Mutating a helical minibinder against a yippee-like protein

The target, protein yippee-like from Sporadotrichida: MGFLHLEYSEGVDAVYVCKNCNTHLTTPYDIVSRTFHGKTGKAYLFSNVMNVQTGPAEDKHLSTGLHQVRDIYCKQCLQVVGWTYDLAYVESEKYKEGKSVIEKFYIKKKYVNTYTTTKDEKNLQSQHNTSQMSISTAGISARSTILRSTT

The starting design, a 93-residue minibinder: QQFSFSSMQQQLNFFERQFEILKRNPRLFNRFGKRFEKLLRQNQKLLDEYERYLKRGGGSKGERRKYKKRYRKLSREQKRLLRDINRELRKSQ

A model of the two together, with the target as the first chain:
């Protein structure tokens, strides 16, 4: 039995977590579109999600054309949270490829409290933790380079 | 969807990882563990049989279609199992 490695977001004020087990899944910064829907209601398209496992590929005929998708599950608790797009066969829909939809029903927003007193103190701490990819420049790179896990 | 030895192996690896997660939840394991194990065994058996089919250079076109149908049936059963597990998870919220 291996140890389960989880990724965490740094340098953001809020995260979206699995409603069932609080595992970090994505951030509001990663929202690409708010106009998606799933079986449970409103959903968002995200450019980056973490701590999920993909299920089997399925071809689906959506109103926008044929797509290949995989359901995504919280890797901590098995909760299904949405799906990811492997392939969009219609050219105008290819912006979805590699992105994931999470239904709002399965997540909740949590505000993160950081004990950063100065930038220099955080840089020193990040410098010692650079092997973790936690060089914290606030902003985009932090959300995409925080700890990676393997399963 | 895409039927190949490597996609079948990837599918089996996915469900093995899901089974390890299931084992960490005694309530879910007690309820779904045997069904999950059966599907894992059936997937391994299919993978082994298809590997032997490929090693003898294949066979009739009908044999390959039978393997594909079995793979599709197992994939549907696994999806239903995960759906049932997720329904049970929602009851505890």
């Amino acid at each position: 039995m291996g140890f389960l490695h989880l990724e965490y977001s740094e340098g953001v004020d809020a995260v979206y977590v699995c409603k069932n087990c609080n595992t970090h899944l994505t951030t509001p910064y990663d929202i690409v579109s708010r106009t998606f829907h799933g079986k449970t209601g409103k959903a968002y398209l995200f450019s980056n999600v973490m701590n999920v496992q993909t299920g089997p590929a399925e071809d689906k005929h959506l109103s926008t054309g044929l797509h290949q998708v995989r359901d995504i599950y919280c890797k901590q608790c098995l909760q299904v949270v949405g799906w990811t797009y492997d392939l969009a066969y219609v050219e105008s829909e290819k912006y979805k490829e590699g992105k994931s939809v999470i239904e709002k029903f399965y997540i909740k927003k949590k505000y993160v409290n950081t004990y950063t007193t100065t930038k220099d103190e955080k840089n020193l701490q990040s410098q010692h933790n650079t092997s973790q990819m936690s060089i914290s420049t606030a902003g985009i790179s932090a959300r995409s380079t925080i700890l990676r896990s393997t399963t | 969807q895409q039927f190949s030895f490597s996609s079948m192996q990837q599918q089996l690896n996915f469900f093995e990882r899901q089974f390890e997660i299931l084992k960490r939840n005694p309530r879910l394991f007690n309820r779904f563990g045997k069904r999950f194990e059966k599907l894992l065994r059936q997937n391994q058996k299919l993978l082994d049989e298809y590997e032997r089919y490929l090693k003898r250079g294949g066979g009739s076109k009908g044999e390959r279609r039978k393997y594909k149908k079995r793979y599709r049936k197992l994939s549907r059963e696994q999806k239903r199992l995960l759906r049932d597990i997720n329904r049970e998870l929602r009851k505890s919220q």

The site spans the target's strands and loops around Gln53 to Lys60 and Arg70 to Val80, and the binder meets it with helices 1 and 3. Every structure and every change in binding here is computed, not measured. Each round mutates the running best, at first the starting design, and is compared with it. Residues belong to the binder unless marked as the target's.

Problem: In round 1, what do p.Ile21Gln and p.Ile85Pro do together?

Solution: Predicted affinity falls, and both are dropped. Ile21 in helix 1 lay against target Lys75, Cys77 and Leu78, while Ile85 in helix 3 grazed target Leu78. The variant cannot be placed reliably, so its contacts are unknown. Glutamine is more polar and proline disrupts helices, so either could be responsible.

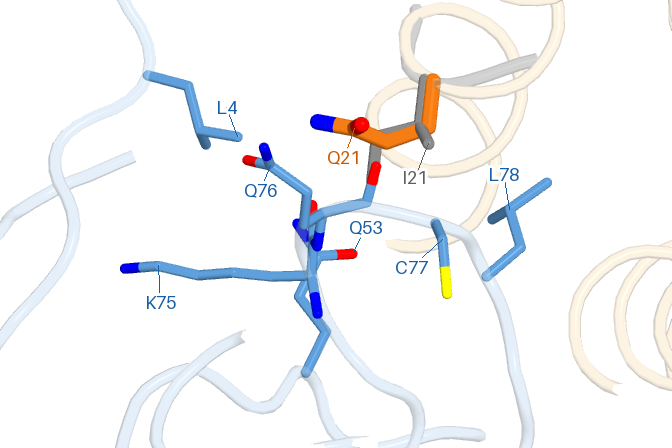
Position 21 with p.Ile21Gln, overlaid on the earlier pose near target Lys75, Cys77 and Leu78, with the old side chain gray, the new one orange and target residues blue. These views use one predicted model apiece and draw its polar contacts as dashes; a bond that most other predictions lack is treated as absent in the text.

Problem: How does p.Gln18Val, in helix 1, fare in round 2?

Solution: The variant is a poorer predicted binder and is set aside. Gln18 rested on target Leu78, but with valine the model finds no dependable pose. A short, branched side chain may reach the target poorly, and valine is also a weak helix former.

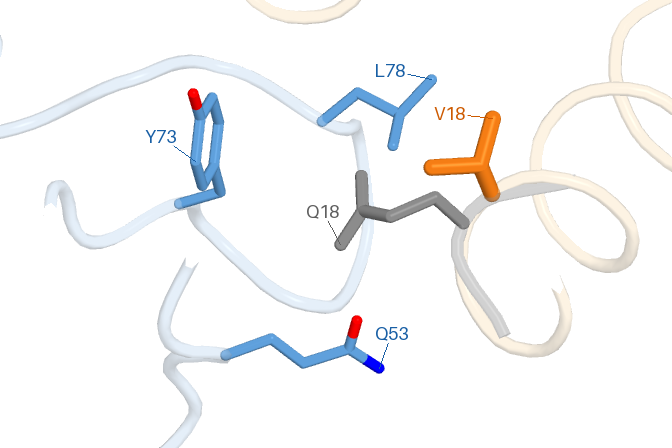
The p.Gln18Val variant, overlaid on the earlier pose beside target Gln53, Tyr73 and Leu78.

Problem: Round 3 tries p.Gln18Met at the same position. What follows?

Solution: Predicted affinity rises sharply, and this becomes the running best. Met18 keeps the contact with target Leu78 and also reaches target Gln53 and Tyr73. Its long, flexible, nonpolar side chain probably fills the space between them. Elsewhere, Lys79 no longer sits near the like charge of target Lys60.

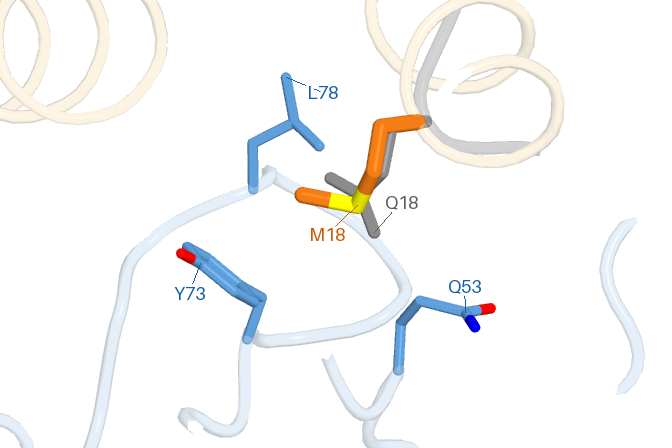
The p.Gln18Met mutation among target Gln53, Tyr73 and Leu78.

Problem: What does p.Gln10Glu do in round 4?

Solution: It is computed to be favorable and is carried forward. Gln10, in helix 1, had no lasting contact with the target. Glutamate is similar in size but negatively charged, and it forms a salt bridge with target Arg70, a plausible source of the gain.

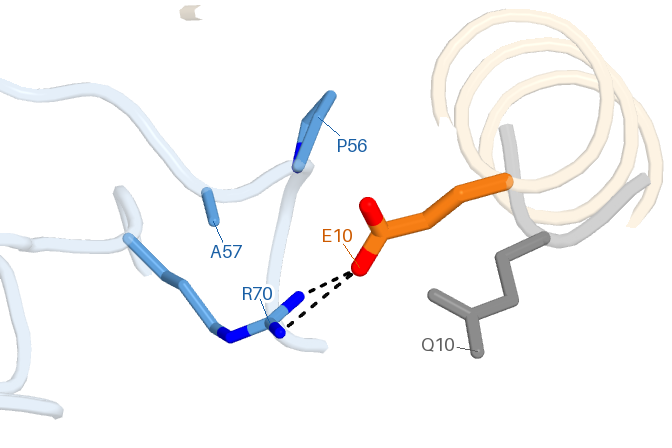
The p.Gln10Glu mutation near target Pro56, Ala57 and Arg70.

Problem: Round 5 combines p.Ile21Val and p.Leu89Ile. How does the design respond?

Solution: It is more likely to bind, by the model, and both mutations join the running best. Position 21 stays on target Leu78 while trading target Lys75 for Cys77. Ile89, in helix 3, touches target Asn20, Leu78 and Gln79, as leucine did. Lys79 is again near target Lys60. A snugger nonpolar fit may explain the gain, but neither mutation is tested alone.

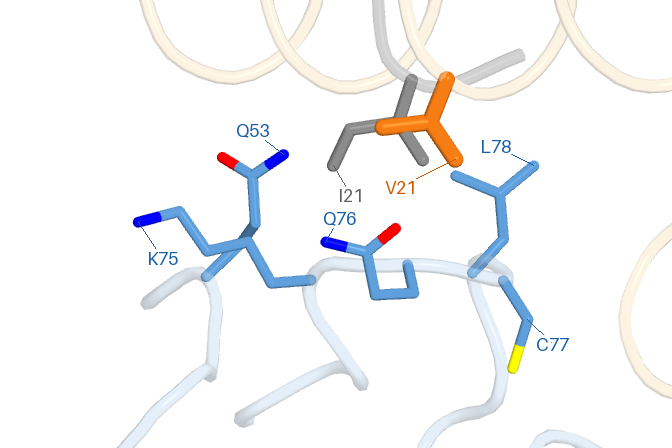
The p.Ile21Val mutation beside target Lys75, Cys77 and Leu78.

Problem: What is the effect of p.Leu82Tyr, in helix 3, in round 6?

Solution: Predicted affinity falls steeply, so leucine stays. Leu82 sat against target Tyr73, which Tyr82 only brushes, and Arg90 loses its contact with target Phe105. The larger, rigid ring probably fits badly and shifts the helix.

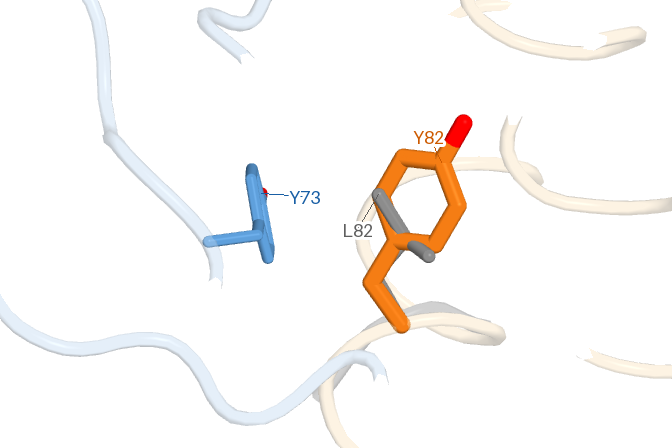
The p.Leu82Tyr mutation next to target Tyr73.

Problem: Round 7 makes p.Phe36Tyr in helix 2. What happens?

Solution: Predicted binding is about the same, and the mutation is not kept. Neither ring holds a contact with the target. The Glu10 bridge to target Arg70 disappears, as does the closeness of Lys79 to target Lys60. These changes may offset each other, or such surface pairings may simply be loose.

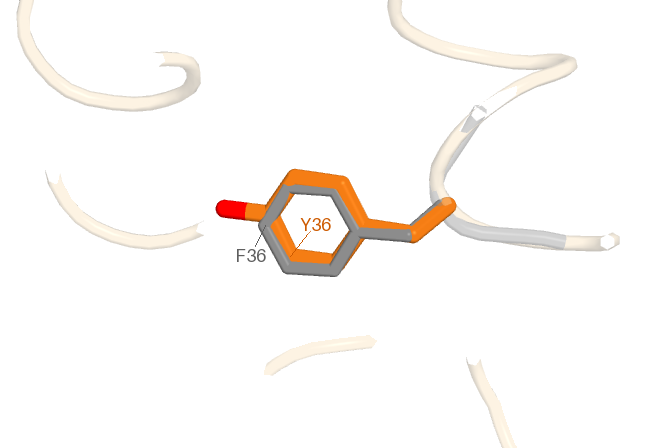
The p.Phe36Tyr mutation, with the old binder overlaid on the new pose and no target residue close enough to draw.

Problem: How do p.Arg17Ser and p.Asp48Ala fare in round 8?

Solution: Together they are computed to be roughly neutral, and neither is adopted. Arg17, in helix 1, leaned on target Gln53 and hydrogen bonded to it, whereas the short serine hardly reaches it. Position 48, in helix 2, stays off the target. The arginine's bond appears dispensable, at least in this pairing.

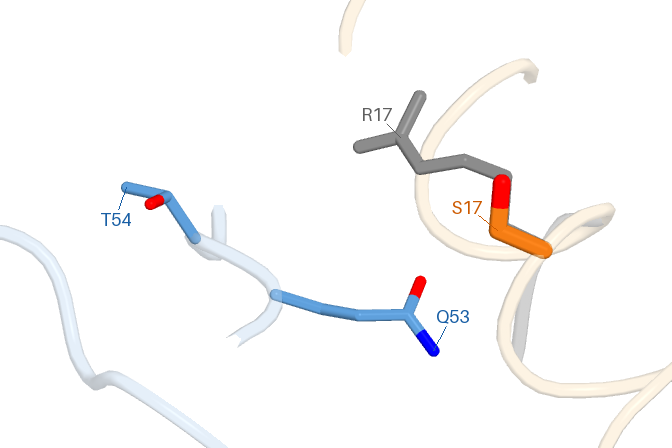
The p.Arg17Ser mutation near target Gln53 and Thr54.

Problem: What comes of p.Arg24Lys in round 9?

Solution: Predicted affinity holds level, and the running best stands. Arg24, in helix 1, only skimmed target Lys75 and Gln76. Lysine keeps the charge and makes no steady contact, so little seems to be at stake here.

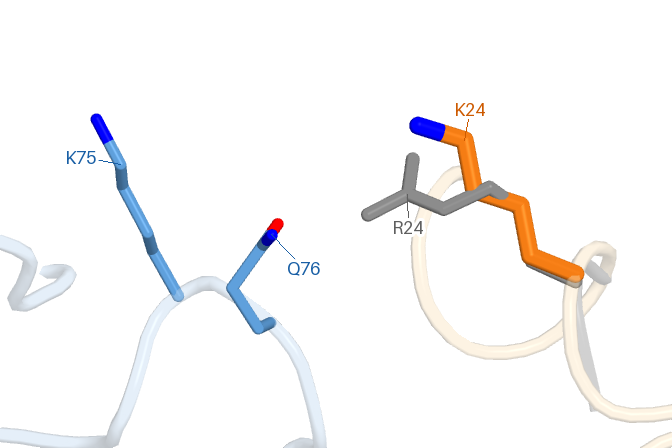
The p.Arg24Lys mutation near target Lys75 and Gln76.

Problem: Round 10 tries p.Asn86Asp in helix 3. What results?

Solution: The design is about as likely to bind, by the model, and asparagine is retained. Asn86 hydrogen bonded to target Gln79 and to the backbone of target Leu78 and Val80. Aspartate, lacking the amide's donor group, loses the backbone bonds. It still bonds to target Gln79 and touches target Val80, and it adds a salt bridge with target Lys39 and a hydrogen bond to target Tyr106. One polar network apparently compensates for the other.

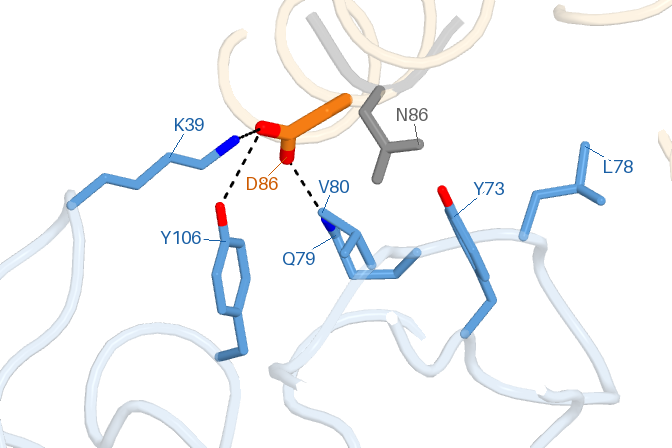
The p.Asn86Asp mutation among target Lys39, Leu78, Gln79, Val80 and Tyr106.

Problem: In round 11, what do p.Phe14Glu and p.Met18Trp do?

Solution: They give a much poorer predicted binder and are discarded. Phe14, in helix 1, covered target Thr54, Gly55, Pro56 and Tyr73, while Glu14 just grazes target Gln53 and Thr54. Trp18 keeps methionine's partners, but Glu10, Arg17 and Val21 each lose an interaction. Removing the ring at 14 is a likely cause, though tryptophan's bulk could also displace the helix.

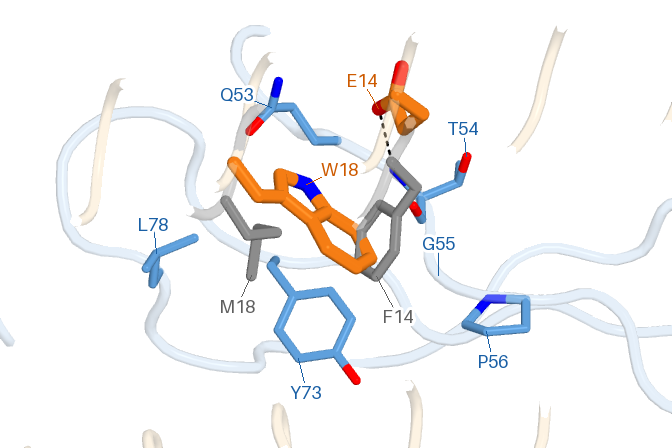
The p.Phe14Glu and p.Met18Trp mutations by target Gln53 to Pro56, Tyr73 and Leu78.

Problem: Round 12 pairs p.Ile89Gln with p.Arg90Lys in helix 3. What is the outcome?

Solution: The pair is computed to be strongly unfavorable and is not kept. Ile89 nestled against target Asn20, Leu78 and Gln79, and Arg90 lay on target Phe105. No trustworthy pose emerges for the variant. Glutamine gives up nonpolar packing and lysine lacks arginine's flat guanidinium group, so either loss could matter.

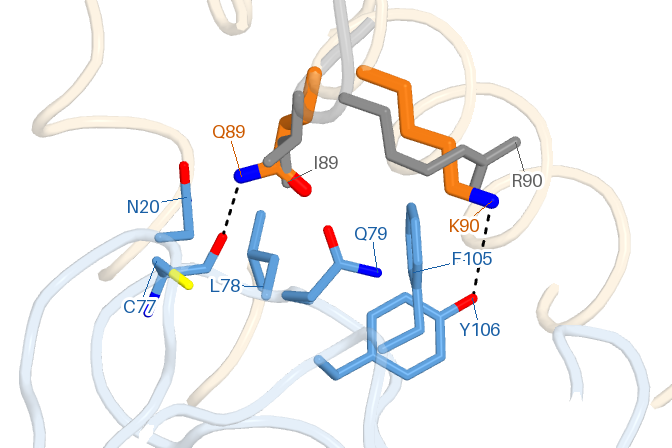
The p.Ile89Gln and p.Arg90Lys mutations near target Asn20, Leu78, Gln79 and Phe105.

Problem: What follows from p.Gln1Phe and p.Val21Leu in round 13?

Solution: Predicted affinity drops a long way, and both are left behind. Gln1, in the terminal loop, touched target Ala57, a contact phenylalanine does not keep. Leu21 stays on target Leu78 but swaps target Cys77 for Lys75, and Arg17 comes near that lysine's like charge. Leucine's shape may unsettle helix 1, but the two mutations cannot be separated.

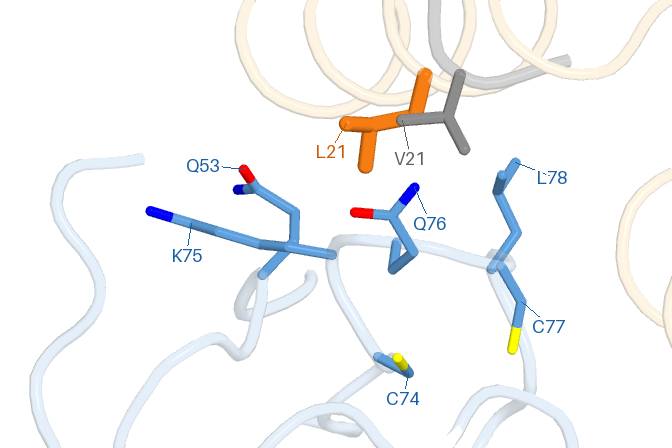
The p.Val21Leu mutation beside target Lys75, Cys77 and Leu78.

Problem: How does p.Arg31Lys, in helix 2, fare in round 14?

Solution: Predicted binding is essentially unchanged, so arginine remains. Neither side chain engages the target, and the positive charge is preserved.

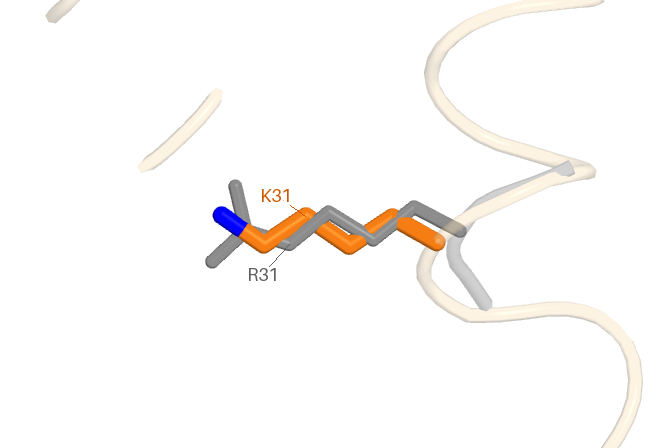
The p.Arg31Lys mutation, with no target residue near enough to draw.

Problem: Round 15 introduces p.Ile85Lys and p.Gln93Lys. What do they do?

Solution: The variant is far less likely to bind, by the model, and is dropped. Lys85 lies on target Leu78, as isoleucine did, and bonds to its backbone, while Asn86 loses its own bond there. At the chain's end, Gln93 touched target Asn20 and hydrogen bonded to target Gln79, but Lys93 rests on target Phe105 instead. Met18 also leaves target Gln53, and Lys79 moves away from target Lys60. A charge beside the target's leucine may be costly, though either lysine could be the cause.

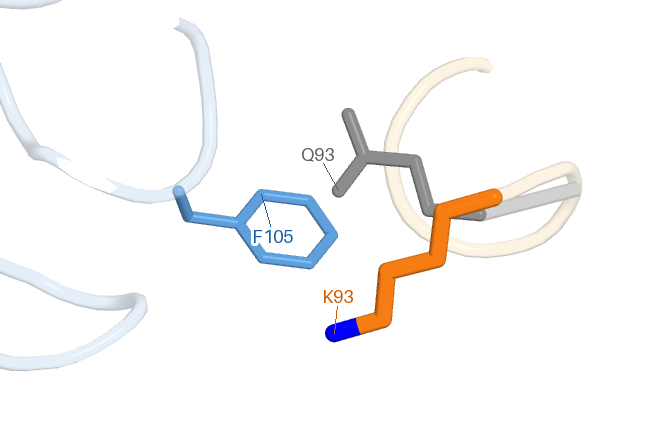
The p.Gln93Lys mutation near target Phe105, with the old binder overlaid on the new pose.

Problem: What does p.Lys79Glu, in helix 3, do in round 16?

Solution: It yields a poorer predicted binder, so lysine stays. Lys79 formed a salt bridge with target Glu58, despite nearby target Lys60. Glutamate faces target Glu58 with a like charge and pairs with target Arg143 instead. The new bridge apparently does not repay the lost one and the repulsion.

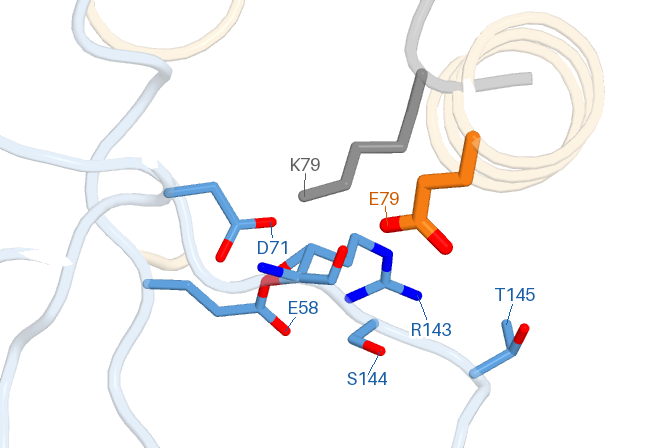
The p.Lys79Glu mutation near target Glu58, Asp71 and Arg143.

Problem: What is the effect of p.Met18Phe in round 17?

Solution: It is computed to be unfavorable, and methionine is kept. Phe18 still contacts target Tyr73 and Leu78, but a backbone hydrogen bond replaces the packing on target Gln53. Arg17 loses target Gln53, and Val21 loses target Cys77. Similar losses accompanied Trp18, suggesting that a rigid ring here displaces its neighbors.

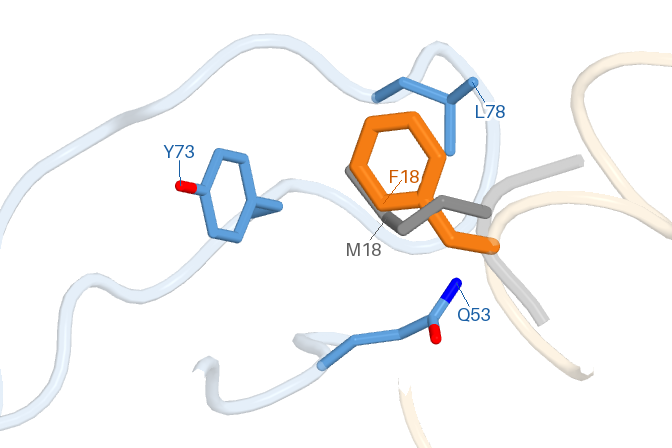
The p.Met18Phe mutation among target Gln53, Tyr73 and Leu78.

Problem: In round 18, how do p.Gln1Met and p.Glu10Val fare?

Solution: Predicted affinity falls, and neither is carried forward. Met1 leaves target Ala57 and merely brushes target Asp59, while Val10 cannot form the salt bridge with target Arg70. Losing that charge fits round 4, although position 1 may contribute.

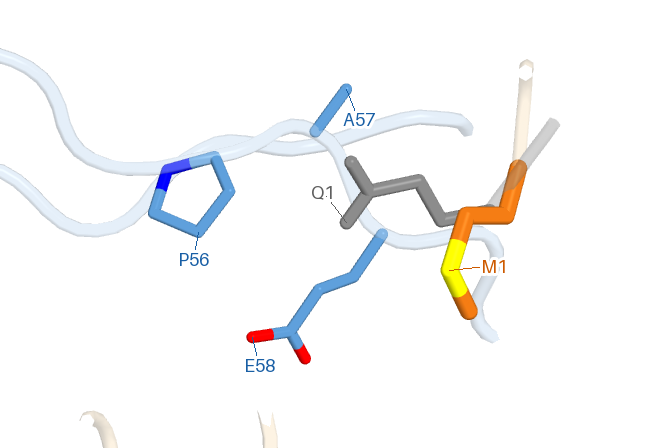
The p.Gln1Met mutation near target Pro56, Ala57 and Glu58.

The overall best is the round 5 design, a far better predicted binder than the start, with a confidently modelled interface. It carries p.Gln10Glu, p.Gln18Met, p.Ile21Val and p.Leu89Ile.

Its sequence is: QQFSFSSMQEQLNFFERMFEVLKRNPRLFNRFGKRFEKLLRQNQKLLDEYERYLKRGGGSKGERRKYKKRYRKLSREQKRLLRDINREIRKSQ

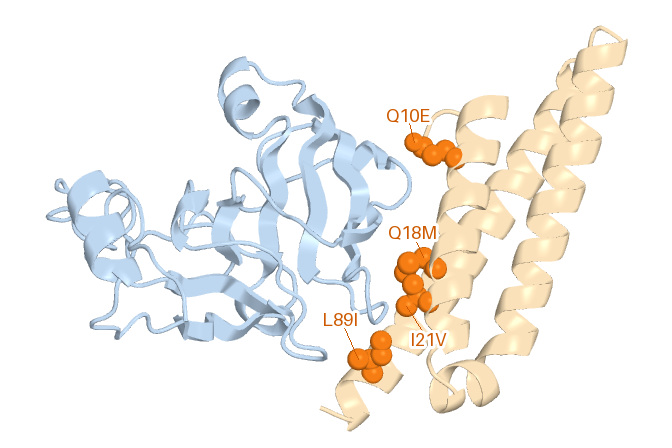
The whole final complex, with the target pale blue, the binder pale orange and side chains that differ from the start as orange spheres.

The predictions favor a well-fitted nonpolar core around target Tyr73 and Leu78. The clearest preferences are flexible methionine at 18, over glutamine, valine or phenylalanine, and leucine over tyrosine at 82. Paired mutations give less direct support to an aromatic ring at 14, valine at 21 and isoleucine at 85 and 89. Around this core, the model prefers a negative charge at 10 for target Arg70 and a positive one at 79 for target Glu58, and it accepts either asparagine or aspartate at 86. The substitutions tried at 17, 24 and in helix 2 make little predicted difference. The predictions advise against rings at 18 or 82, a negative charge at 79, and probably proline or new polar side chains at 14, 21, 85 and 89.